# Redesigning a nanobody against an SseB N-terminal domain-containing protein

The target is the SseB protein N-terminal domain-containing protein from Thomasclavelia.

Target sequence: MIYNYQNNNDLDSLRDILEYLKSNPVYIITKIKISKKRLLTLSKDEIKFLLENPVSIDNKLYFSIFSKKVSKYCLELKLIDYLKLMKKLNVNAIVIDHNLESRLFLSKDTIEYLKYIIAFK

Starting nanobody, numbered sequentially along the chain: QVQLVEYGGGSVQAGGYLRLSCVASGSGVSNFIRGWYRQAPGKERELVASIGSRGDADYADSVKGRFTISRDNAKNTVYLQMNSLKPEDTAVYYCAALNLRRDSEFYWGQGTQVTVSS

Predicted structure:
């Protein structure tokens, strides 16, 4: 599913990926077991301390989310909850499946384009 | 590495038509998603049309039936045919190109002014 859009850049493949991300949970890796509710109430620095697998892209720091469970301490989120977390961290891009074959980086402009594609349907 | 240049902007009376073109330079752009955005004074930039690598297109509700996006991959060019123009279509029109592979690439043109007089 995520693999298909990487090869085609066609709108139907893109909509399939967006529908998948909307309909399925994503996972973040944490250093300790923690609930979604508690994580979203923490300060920016506390959140950064608790997240695993930092990724540097263009001198900005990100923490990847995953399309499936990959670690003992994985927090399941809906995409909307992840976007709320990223807003708190002042991060406007998404990294999915870092170091996996299905890796996807969505820049700010790409995310805004994707919001329009959803609205067109 | 990819540059986009818009052509075809100008002034037209309401009910008229214009055709915008966006010429891309750089390798691989024939496989990119292409789009047209517009920004009216005091408003946020909005996507009005996009076209995928296979020629599949989508449109904002405000332009459906009046605007048509198309691409000519041999010329690395996308077009926006704008028919039945209204004063509310007045804006700077920007083309964009997006490659969703691995570390997605997003490129903007400089913009071209479209003015529709009543």
């Amino acid at each position: 599913m995520i693999y298909n859009y990487q090869n085609n850049n066609d709108l139907d493949s893109l909509r399939d990926i967006l529908e998948y991300l909307k309909s399925n949970p994503v996972y973040i890796i944490t250093k300790i077991k923690i609930s979604k509710k508690r994580l979203l109430t923490l300060s920016k620095d506390e959140i950064k301390f608790l997240l695993e697998n930092p990724v540097s892209i263009d001198n900005k720091l990100y923490f990847s989310i995953f399309s499936k469970k990959v670690s003992k301490y994985c927090l399941e989120l809906k995409l909307i909850d992840y976007l709320k977390l990223m807003k708190k961290l002042n991060v406007n891009a998404i990294v999915i499946d870092h170091n996996l074959e299905s890796r996807l980086f969505l820049s700010k402009d790409t995310i805004e384009y994707l919001k329009y594609i959803i609205a067109f349907k | 590495q990819v540059q986009l240049v818009e052509y075809g902007g100008g002034s037209v009376q309401a009910g008229g038509y214009l055709r915008l073109s966006c010429v891309a330079s750089g390798s691989g752009v024939s496989n990119f998603i292409r789009g047209w955005y517009r920004q009216a004074p005091g408003k946020e930039r909005e996507l009005v049309a996009s076209i995928g690598s296979r020629g599949d297109a989508d449109y904002a509700d405000s332009v459906k039936g009046r605007f048509t996006i198309s691409r000519d991959n041999a010329k690395n060019t996308v077009y926006l045919q704008m028919n039945s123009l209204k004063p509310e279509d007045t804006a700077v029109y920007y083309c964009a190109a997006l490659n969703l592979r691995r570390d997605s690439e997003f490129y903007w043109g400089q913009g071209t002014q479209v003015t529709v007089s009543s």

The structures and binding outcomes here are computed predictions, with no affinity measurements behind them.

## Step 1: asparagine in place of Asp58, tyrosine in place of Phe106

Problem: How does the binder fare with these replacements in CDR2 and CDR3?

Solution: Predicted binding is far weaker, and no reliable pose emerges. Originally, Asp58 forms a salt bridge with target Arg15, while Phe106 rests on target Asp109 and Thr110. Removing the charge or adding a hydroxyl could each be responsible.

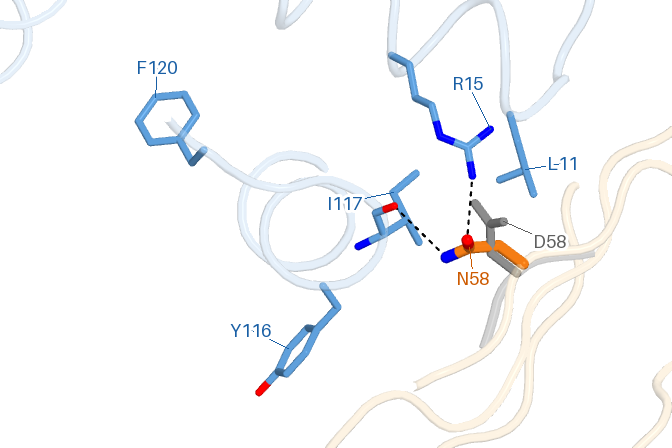
Asparagine in place of Asp58 near target Leu11, Arg15 and Phe120, with the old side chain gray, the new one orange and target residues blue. Throughout, dashed lines are the polar contacts of just the one model drawn; the text follows the consensus of the predictions, so the two can differ.

## Step 2: leucine in place of Ile51, histidine in place of Ser53, phenylalanine in place of Leu98, tyrosine in place of Phe106

Problem: What comes of these CDR2 and CDR3 replacements together?

Solution: They are predicted to be very harmful, leaving the complex unresolved. Ile51 only grazes the target, but Ser53 hydrogen-bonds to target Asn8 and Asn9, and Leu98 lies against target Thr110 and Tyr113. Larger rings may crowd these sites, though Tyr106 is again a suspect.

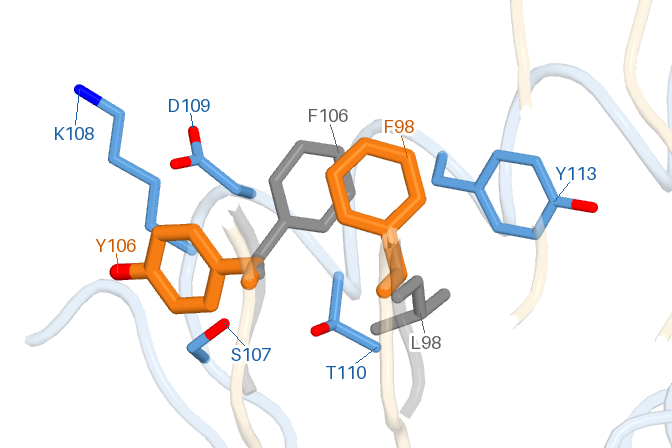
Tyrosine in place of Phe106 and phenylalanine in place of Leu98, overlaid on the earlier pose near target Asp109, Thr110 and Tyr113.

## Step 3: alanine in place of Ile33, threonine in place of Ala57, valine in place of Asp58, leucine in place of Phe106

Problem: What happens when all three CDRs change at once?

Solution: The variant underperforms badly in silico and finds no dependable placement. Ile33 originally meets target Asn9, Leu11 and Tyr113, a surface alanine would struggle to cover. The Asp58 charge and Phe106 ring also disappear, so the cause remains open.

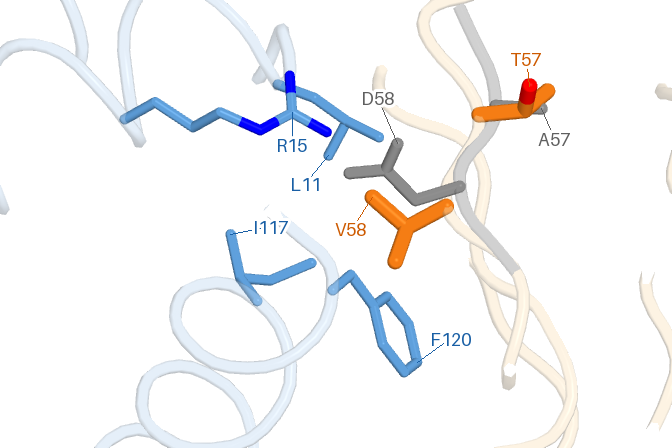
Valine in place of Asp58 and threonine in place of Ala57, overlaid on the earlier pose near target Leu11, Arg15 and Phe120.

## Step 4: valine in place of Ile33, tyrosine in place of Ser53, tyrosine in place of Arg54, tryptophan in place of Asp56

Problem: How does an aromatic CDR2 combine with a smaller CDR1 side chain?

Solution: Predicted affinity is much lower, with no trustworthy pose. Tyrosine cannot reproduce the salt bridge from Arg54 to target Asp10, and the clustered rings may be too bulky beside that target loop.

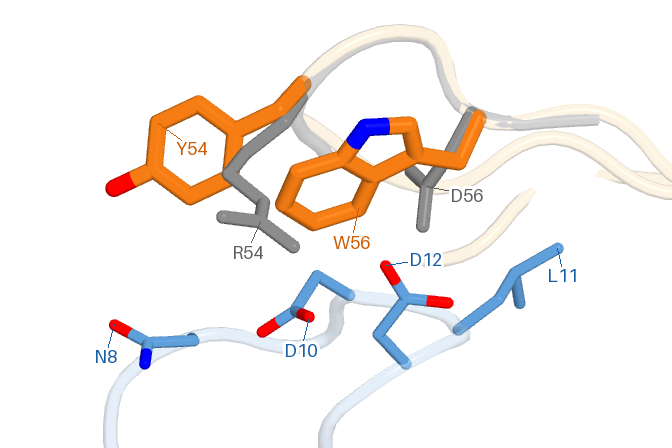
Tryptophan in place of Asp56 and tyrosine in place of Arg54, overlaid on the earlier pose near target Asn8, Asp10, Leu11 and Asp12.

## Step 5: valine in place of Phe32, tyrosine in place of Asp56

Problem: What follows when CDR1 loses a ring and CDR2 gains one?

Solution: The pair is predicted to impair binding severely, and the binder's placement becomes uncertain. Asp56 sits near the like charges of target Asp10 and Asp12, but also hydrogen-bonds to the target's Leu11 backbone. Phe32 merely brushes target Asn9, yet might support its own loop.

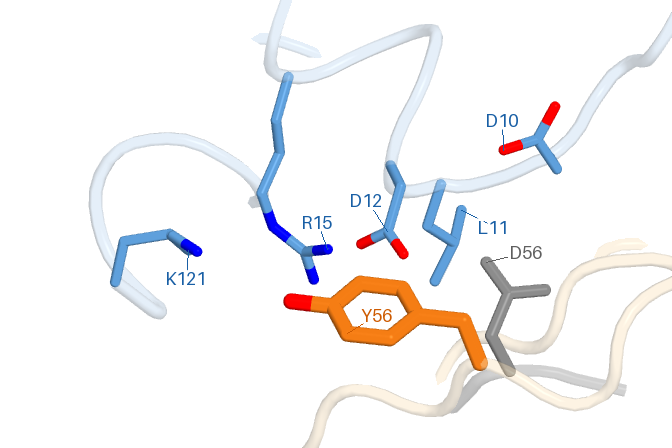
Tyrosine in place of Asp56, overlaid on the earlier pose near target Asp10, Leu11 and Asp12.

## Step 6: valine in place of Ile51, aspartate in place of Tyr59

Problem: What do these two CDR2 replacements do?

Solution: They are predicted to be harmless but bring no gain, so the starting design stays. Val51 loses a faint contact with target Leu11, as Ile33 loses its packing there, and Asp59 skims target Phe120 just as tyrosine does. Both replaced positions appear peripheral.

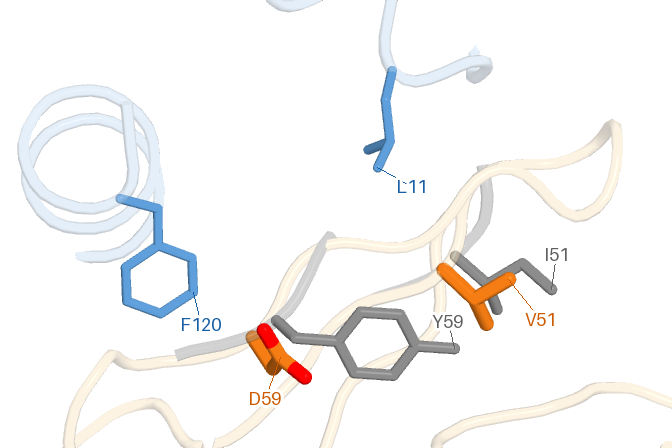
Aspartate in place of Tyr59 and valine in place of Ile51, with target Leu11 and Phe120.

## Step 7: leucine in place of Ser53

Problem: How does a hydrophobic side chain fare at this CDR2 position?

Solution: Predicted binding is weaker. Leu53 keeps the backbone hydrogen bond with target Asn9 but loses the packing there and the bond to the target's Asn8 backbone. This polar loop probably favors a side chain that can donate hydrogen bonds.

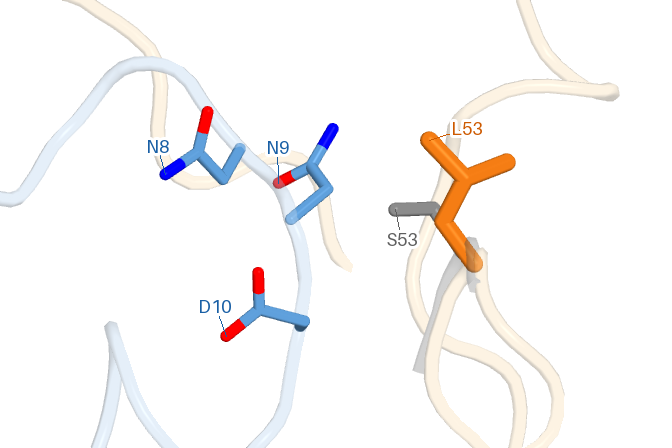
Leucine in place of Ser53 beside target Asn8, Asn9 and Asp10.

## Step 8: serine in place of Arg101, asparagine in place of Asp103

Problem: What is the effect of removing two charges from CDR3?

Solution: Predicted affinity is essentially unchanged, and neither replacement is kept. Position 101 makes only glancing contacts either way. Asn103 gives up the salt bridge with target Arg103, suggesting that this bridge contributes little, perhaps because water competes for its charges.

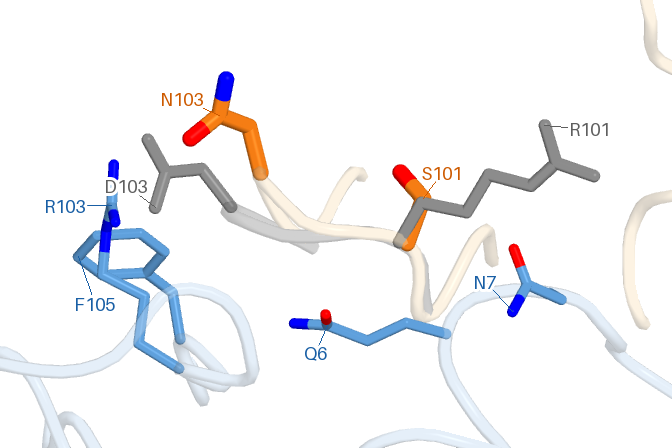
Serine in place of Arg101 and asparagine in place of Asp103, with target Gln6, Asn7, Arg103 and Phe105.

## Step 9: lysine in place of Arg54

Problem: Does the identity of this positive CDR2 residue matter?

Solution: The variant performs about equally in silico, so arginine stays. Lys54 preserves the salt bridge with target Asp10 and also leans against that residue. Either positive group seems to serve.

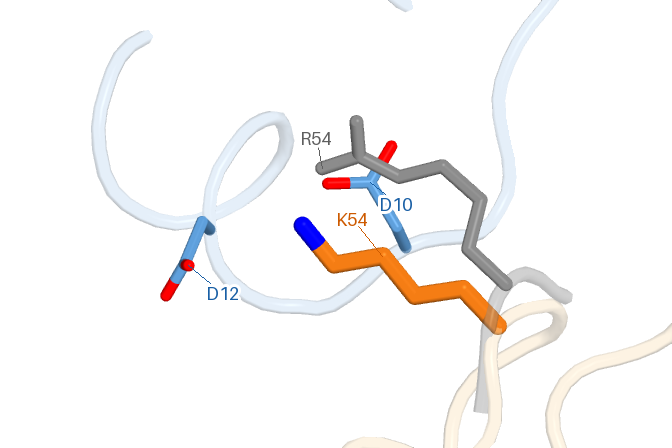
Lysine in place of Arg54 near target Asp10 and Asp12.

## Step 10: arginine in place of Ser53, leucine in place of Asp58

Problem: How does CDR2 respond to one basic and one hydrophobic replacement?

Solution: The pair is predicted to improve binding and becomes the best design so far. Arg53 keeps the backbone bond with target Asn9 and adds a salt bridge to target Asp10. Leu58 gives up the bridge to target Arg15 but extends its packing from target Leu11 and Phe120 to Ile117. Positive charge plausibly suits the acidic loop, and leucine the greasy patch, though their shares cannot be separated.

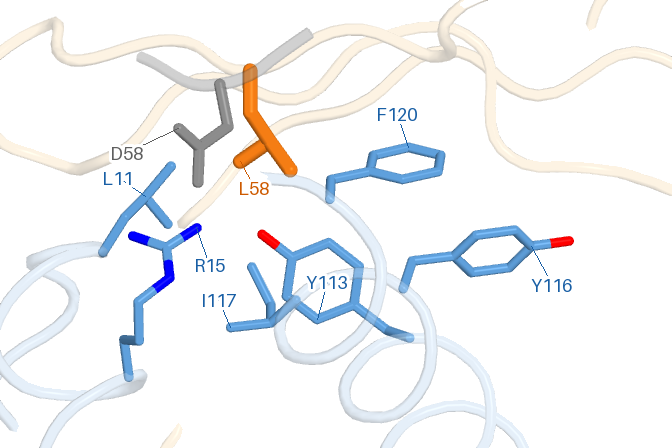
Leucine in place of Asp58 among target Leu11, Arg15, Ile117 and Phe120.

## Step 11: threonine in place of Ala57, isoleucine in place of Leu58, leucine in place of Asp103, aspartate in place of Ser104

Problem: What results from moving CDR3's negative charge along while adjusting CDR2?

Solution: Predicted binding is stronger, and all four replacements enter the best design so far. The pose shifts. Leu103 trades the bridge to target Arg103 for packing against target Tyr5, Leu14, Leu106 and Thr110, and bonds backbone to backbone with target Ser107. Where Ser104 hydrogen-bonds to target Phe105, Ser107 and Thr110, Asp104 reaches target Lys60 with a salt bridge and Tyr62 with a hydrogen bond.

Ile58 still covers target Ile117 and Phe120, while Thr57 makes no lasting contact. Burying leucine is a plausible source of the gain, but no replacement is tested alone.

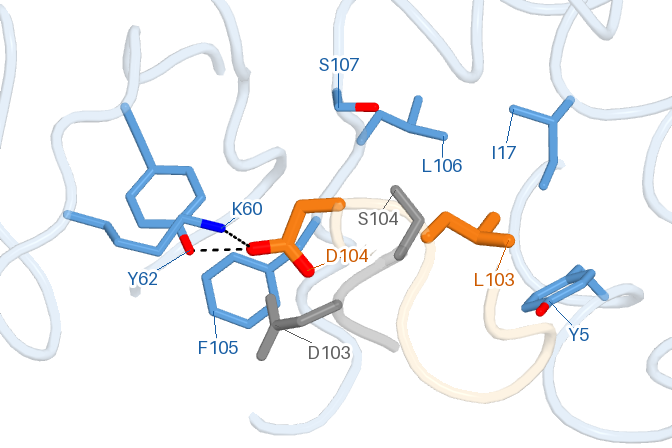
Aspartate in place of Ser104 and leucine in place of Asp103, with the old binder overlaid on the new pose near target Tyr5, Lys60, Tyr62 and Leu106.

## Step 12: methionine in place of Arg34

Problem: What does a neutral side chain do at this CDR1 position?

Solution: It is predicted to be helpful, and Met34 joins the best design so far. Neither residue holds a steady target contact, so the effect is probably indirect, perhaps through the nanobody's internal packing. Binder Asn31 and Arg53 gain hydrogen bonds to target Tyr5, while Leu100 and Leu103 give up some contact with it.

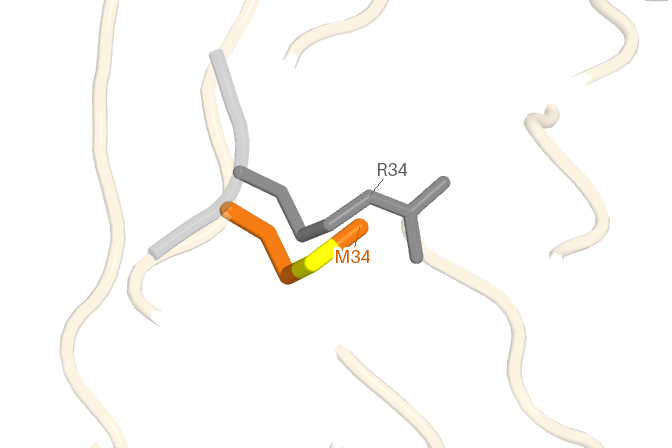
Methionine in place of Arg34, with no target residue close enough to draw.

## Step 13: glutamate in place of Ser50, serine in place of Arg53, glutamate in place of Asp56, asparagine in place of Leu103

Problem: How do a more acidic CDR2 and a more polar CDR3 fare?

Solution: Predicted affinity is far lower. The pose moves, and Asn103 retains none of leucine's packing against target Tyr3, Leu14, Leu104 and Leu106. Ser53 bonds to the target's Asn8–Asp10 loop but has no salt bridge, and Glu56 approaches the like charges of target Asp10 and Asp12. Glu50 keeps serine's bond to target Tyr113. Lost burial and charge repulsion may both contribute.

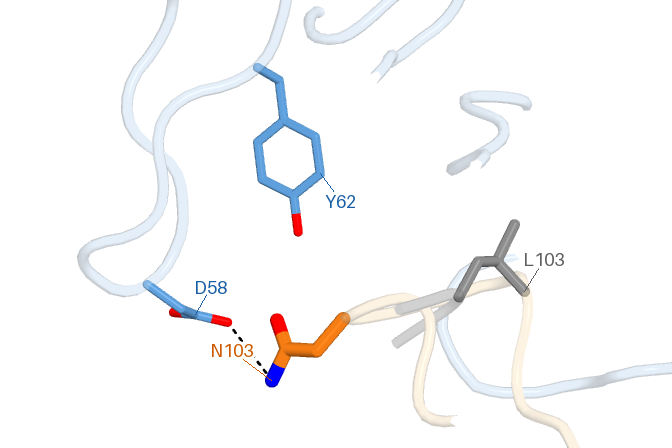
Asparagine in place of Leu103, with the old binder overlaid on the new pose near target Asp58 and Tyr62.

## Step 14: leucine in place of Ile33, leucine in place of Arg53, isoleucine in place of Leu103, tyrosine in place of Asp104

Problem: What does a more hydrophobic set of CDRs yield?

Solution: It greatly underperforms the best design so far in silico, giving no credible pose. Leucine cannot supply Arg53's polar bonds to target Tyr5 and Asp10, and tyrosine may not fit where Asp104 meets target Tyr62. Altered branching at binder positions 33 and 103 could also matter.

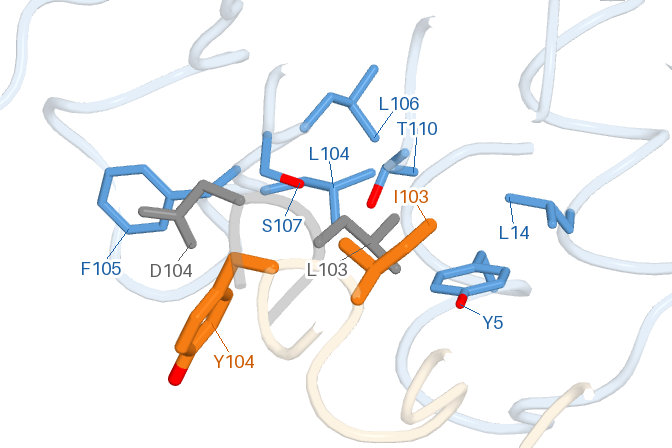
Isoleucine in place of Leu103 and tyrosine in place of Asp104, near target Tyr5, Leu14, Phe105 and Leu106.

## Step 15: glutamine in place of Arg53

Problem: What happens when this CDR2 residue stays polar but turns neutral?

Solution: The replacement is predicted to impair binding. Gln53 only brushes target Asn9, losing the hydrogen bonds to target Tyr5 and the salt bridge to Asp10. Neighboring binder Arg54 also lets go of target Asn8. This single change suggests that arginine's reach and charge matter beyond polarity alone.

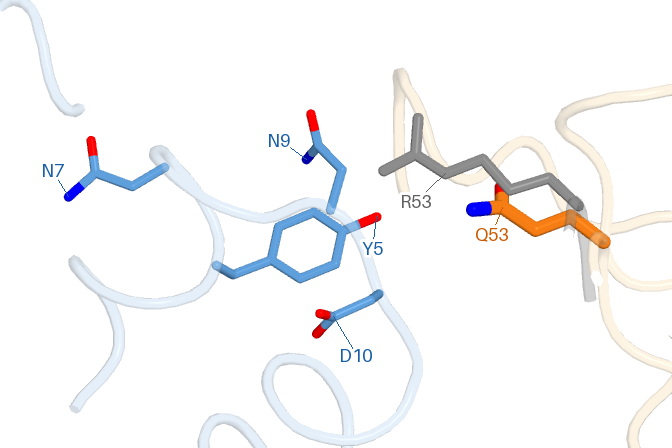
Glutamine in place of Arg53 near target Tyr5, Asn9 and Asp10.

## Step 16: tyrosine in place of Phe106

Problem: What does one added hydroxyl do in CDR3?

Solution: Predicted binding is much weaker. Tyr106 still lies on target Asp109 and Thr110 and even reaches Tyr113, so its own contacts do not explain the drop. Elsewhere, binder Asn31 and Arg53 lose their hydrogen bonds to target Tyr5, hinting at a subtle repositioning. The same replacement may have contributed in steps 1 and 2, although the background differs.

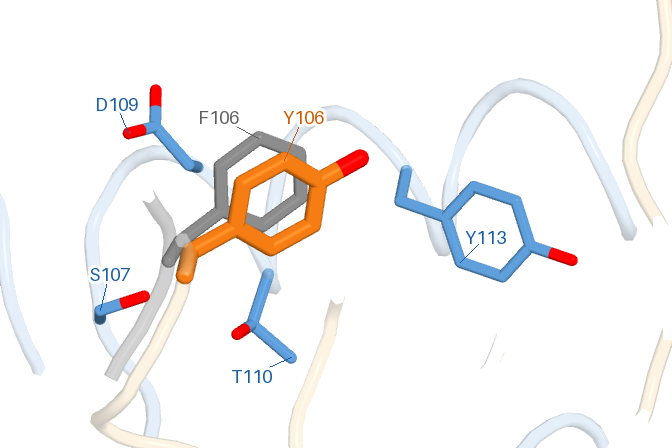
Tyrosine in place of Phe106 beside target Asp109, Thr110 and Tyr113.

## Step 17: tryptophan in place of Arg53, leucine in place of Asp56, valine in place of Leu100, histidine in place of Asp104

Problem: How does the binder fare with fewer charges across CDR2 and CDR3?

Solution: The combination is predicted to be very harmful. Trp53 rests on target Asn9 and Asp10 without a salt bridge, and Arg54 loses its bridge too. Val100 lacks leucine's packing on target Tyr5, Asp10 and Leu14, while His104 drops the hydrogen bond to target Tyr62. Leu56 touches target Leu11 as before. Several losses probably add up.

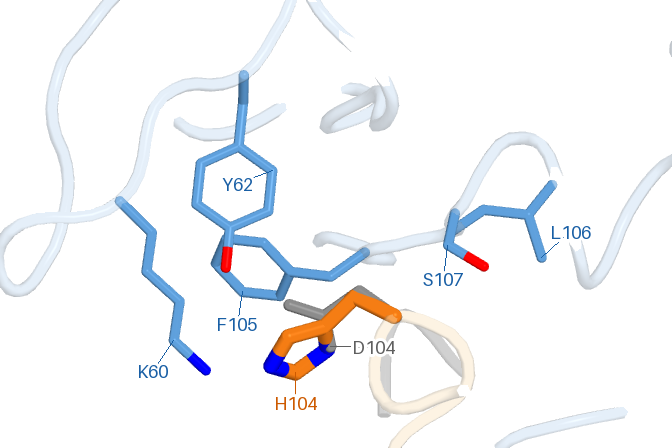
Histidine in place of Asp104 near target Lys60, Tyr62 and Phe105.

## Step 18: valine in place of Ile58, glutamate in place of Leu98, isoleucine in place of Leu100, arginine in place of Leu103

Problem: What follows from two new CDR3 charges and two conservative replacements?

Solution: Predicted affinity falls sharply, and no convincing complex forms. Leu98 covers target Thr110 and Tyr113, and Leu103 sits among hydrophobic target residues including Leu14 and Leu106. Burying charges there would be costly, although the other replacements may share responsibility.

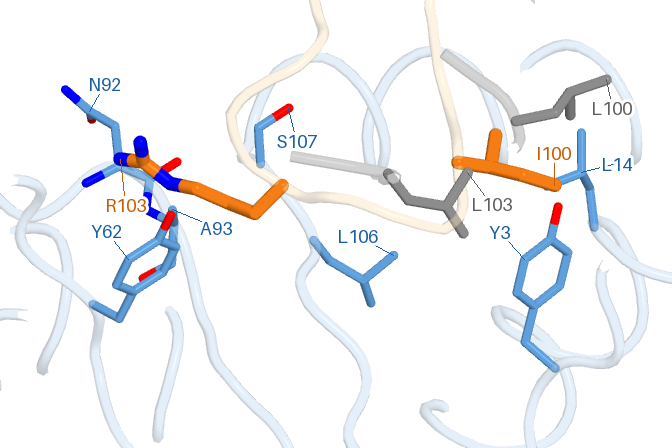
Arginine in place of Leu103 and isoleucine in place of Leu100, overlaid on the earlier pose near target Tyr3, Leu14 and Leu106.

## The best design and what the target favors

The best design overall comes from step 12, carrying Met34, Arg53, Thr57, Ile58, Leu103 and Asp104. Its predicted binding is far stronger than the starting design's, and its interface is modelled with confidence.

Final sequence: QVQLVEYGGGSVQAGGYLRLSCVASGSGVSNFIMGWYRQAPGKERELVASIGRRGDTIYADSVKGRFTISRDNAKNTVYLQMNSLKPEDTAVYYCAALNLRRLDEFYWGQGTQVTVSS

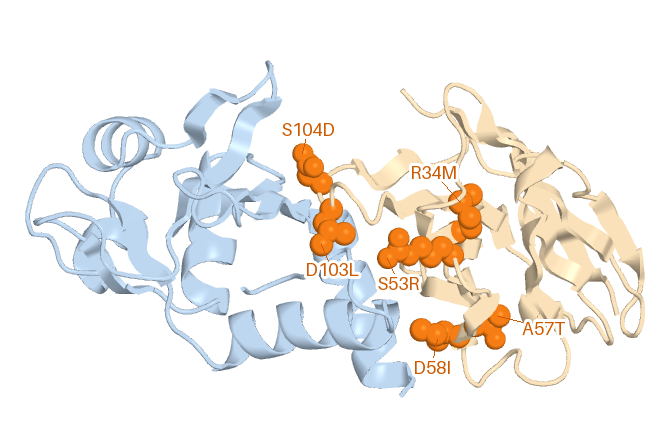
The whole final complex, with the target pale blue, the binder pale orange and side chains that differ from the start as orange spheres.

The predictions favor positive charge facing target Asp10, from binder Arg53 and Arg54, with Arg53 also bonding to target Tyr5. They favor aliphatic side chains on the hydrophobic patches: Ile58 against target Leu11, Ile117 and Phe120, and Leu100 and Leu103 around target Leu14. Binder Ile33, Leu47 and Leu98 cover target Tyr113, to which Ser50 hydrogen-bonds. Asp104 bonds to target Tyr62, Phe106 and Trp108 meet target Asp109, and Met34 appears to help indirectly.

The clearest things to avoid, according to these predictions, are tyrosine at binder position 106 and leucine or glutamine at 53. Polar or charged residues at 98 and 103 in the final pose, and bulky rings in CDR2, also look unfavorable, though that evidence comes only from combined replacements.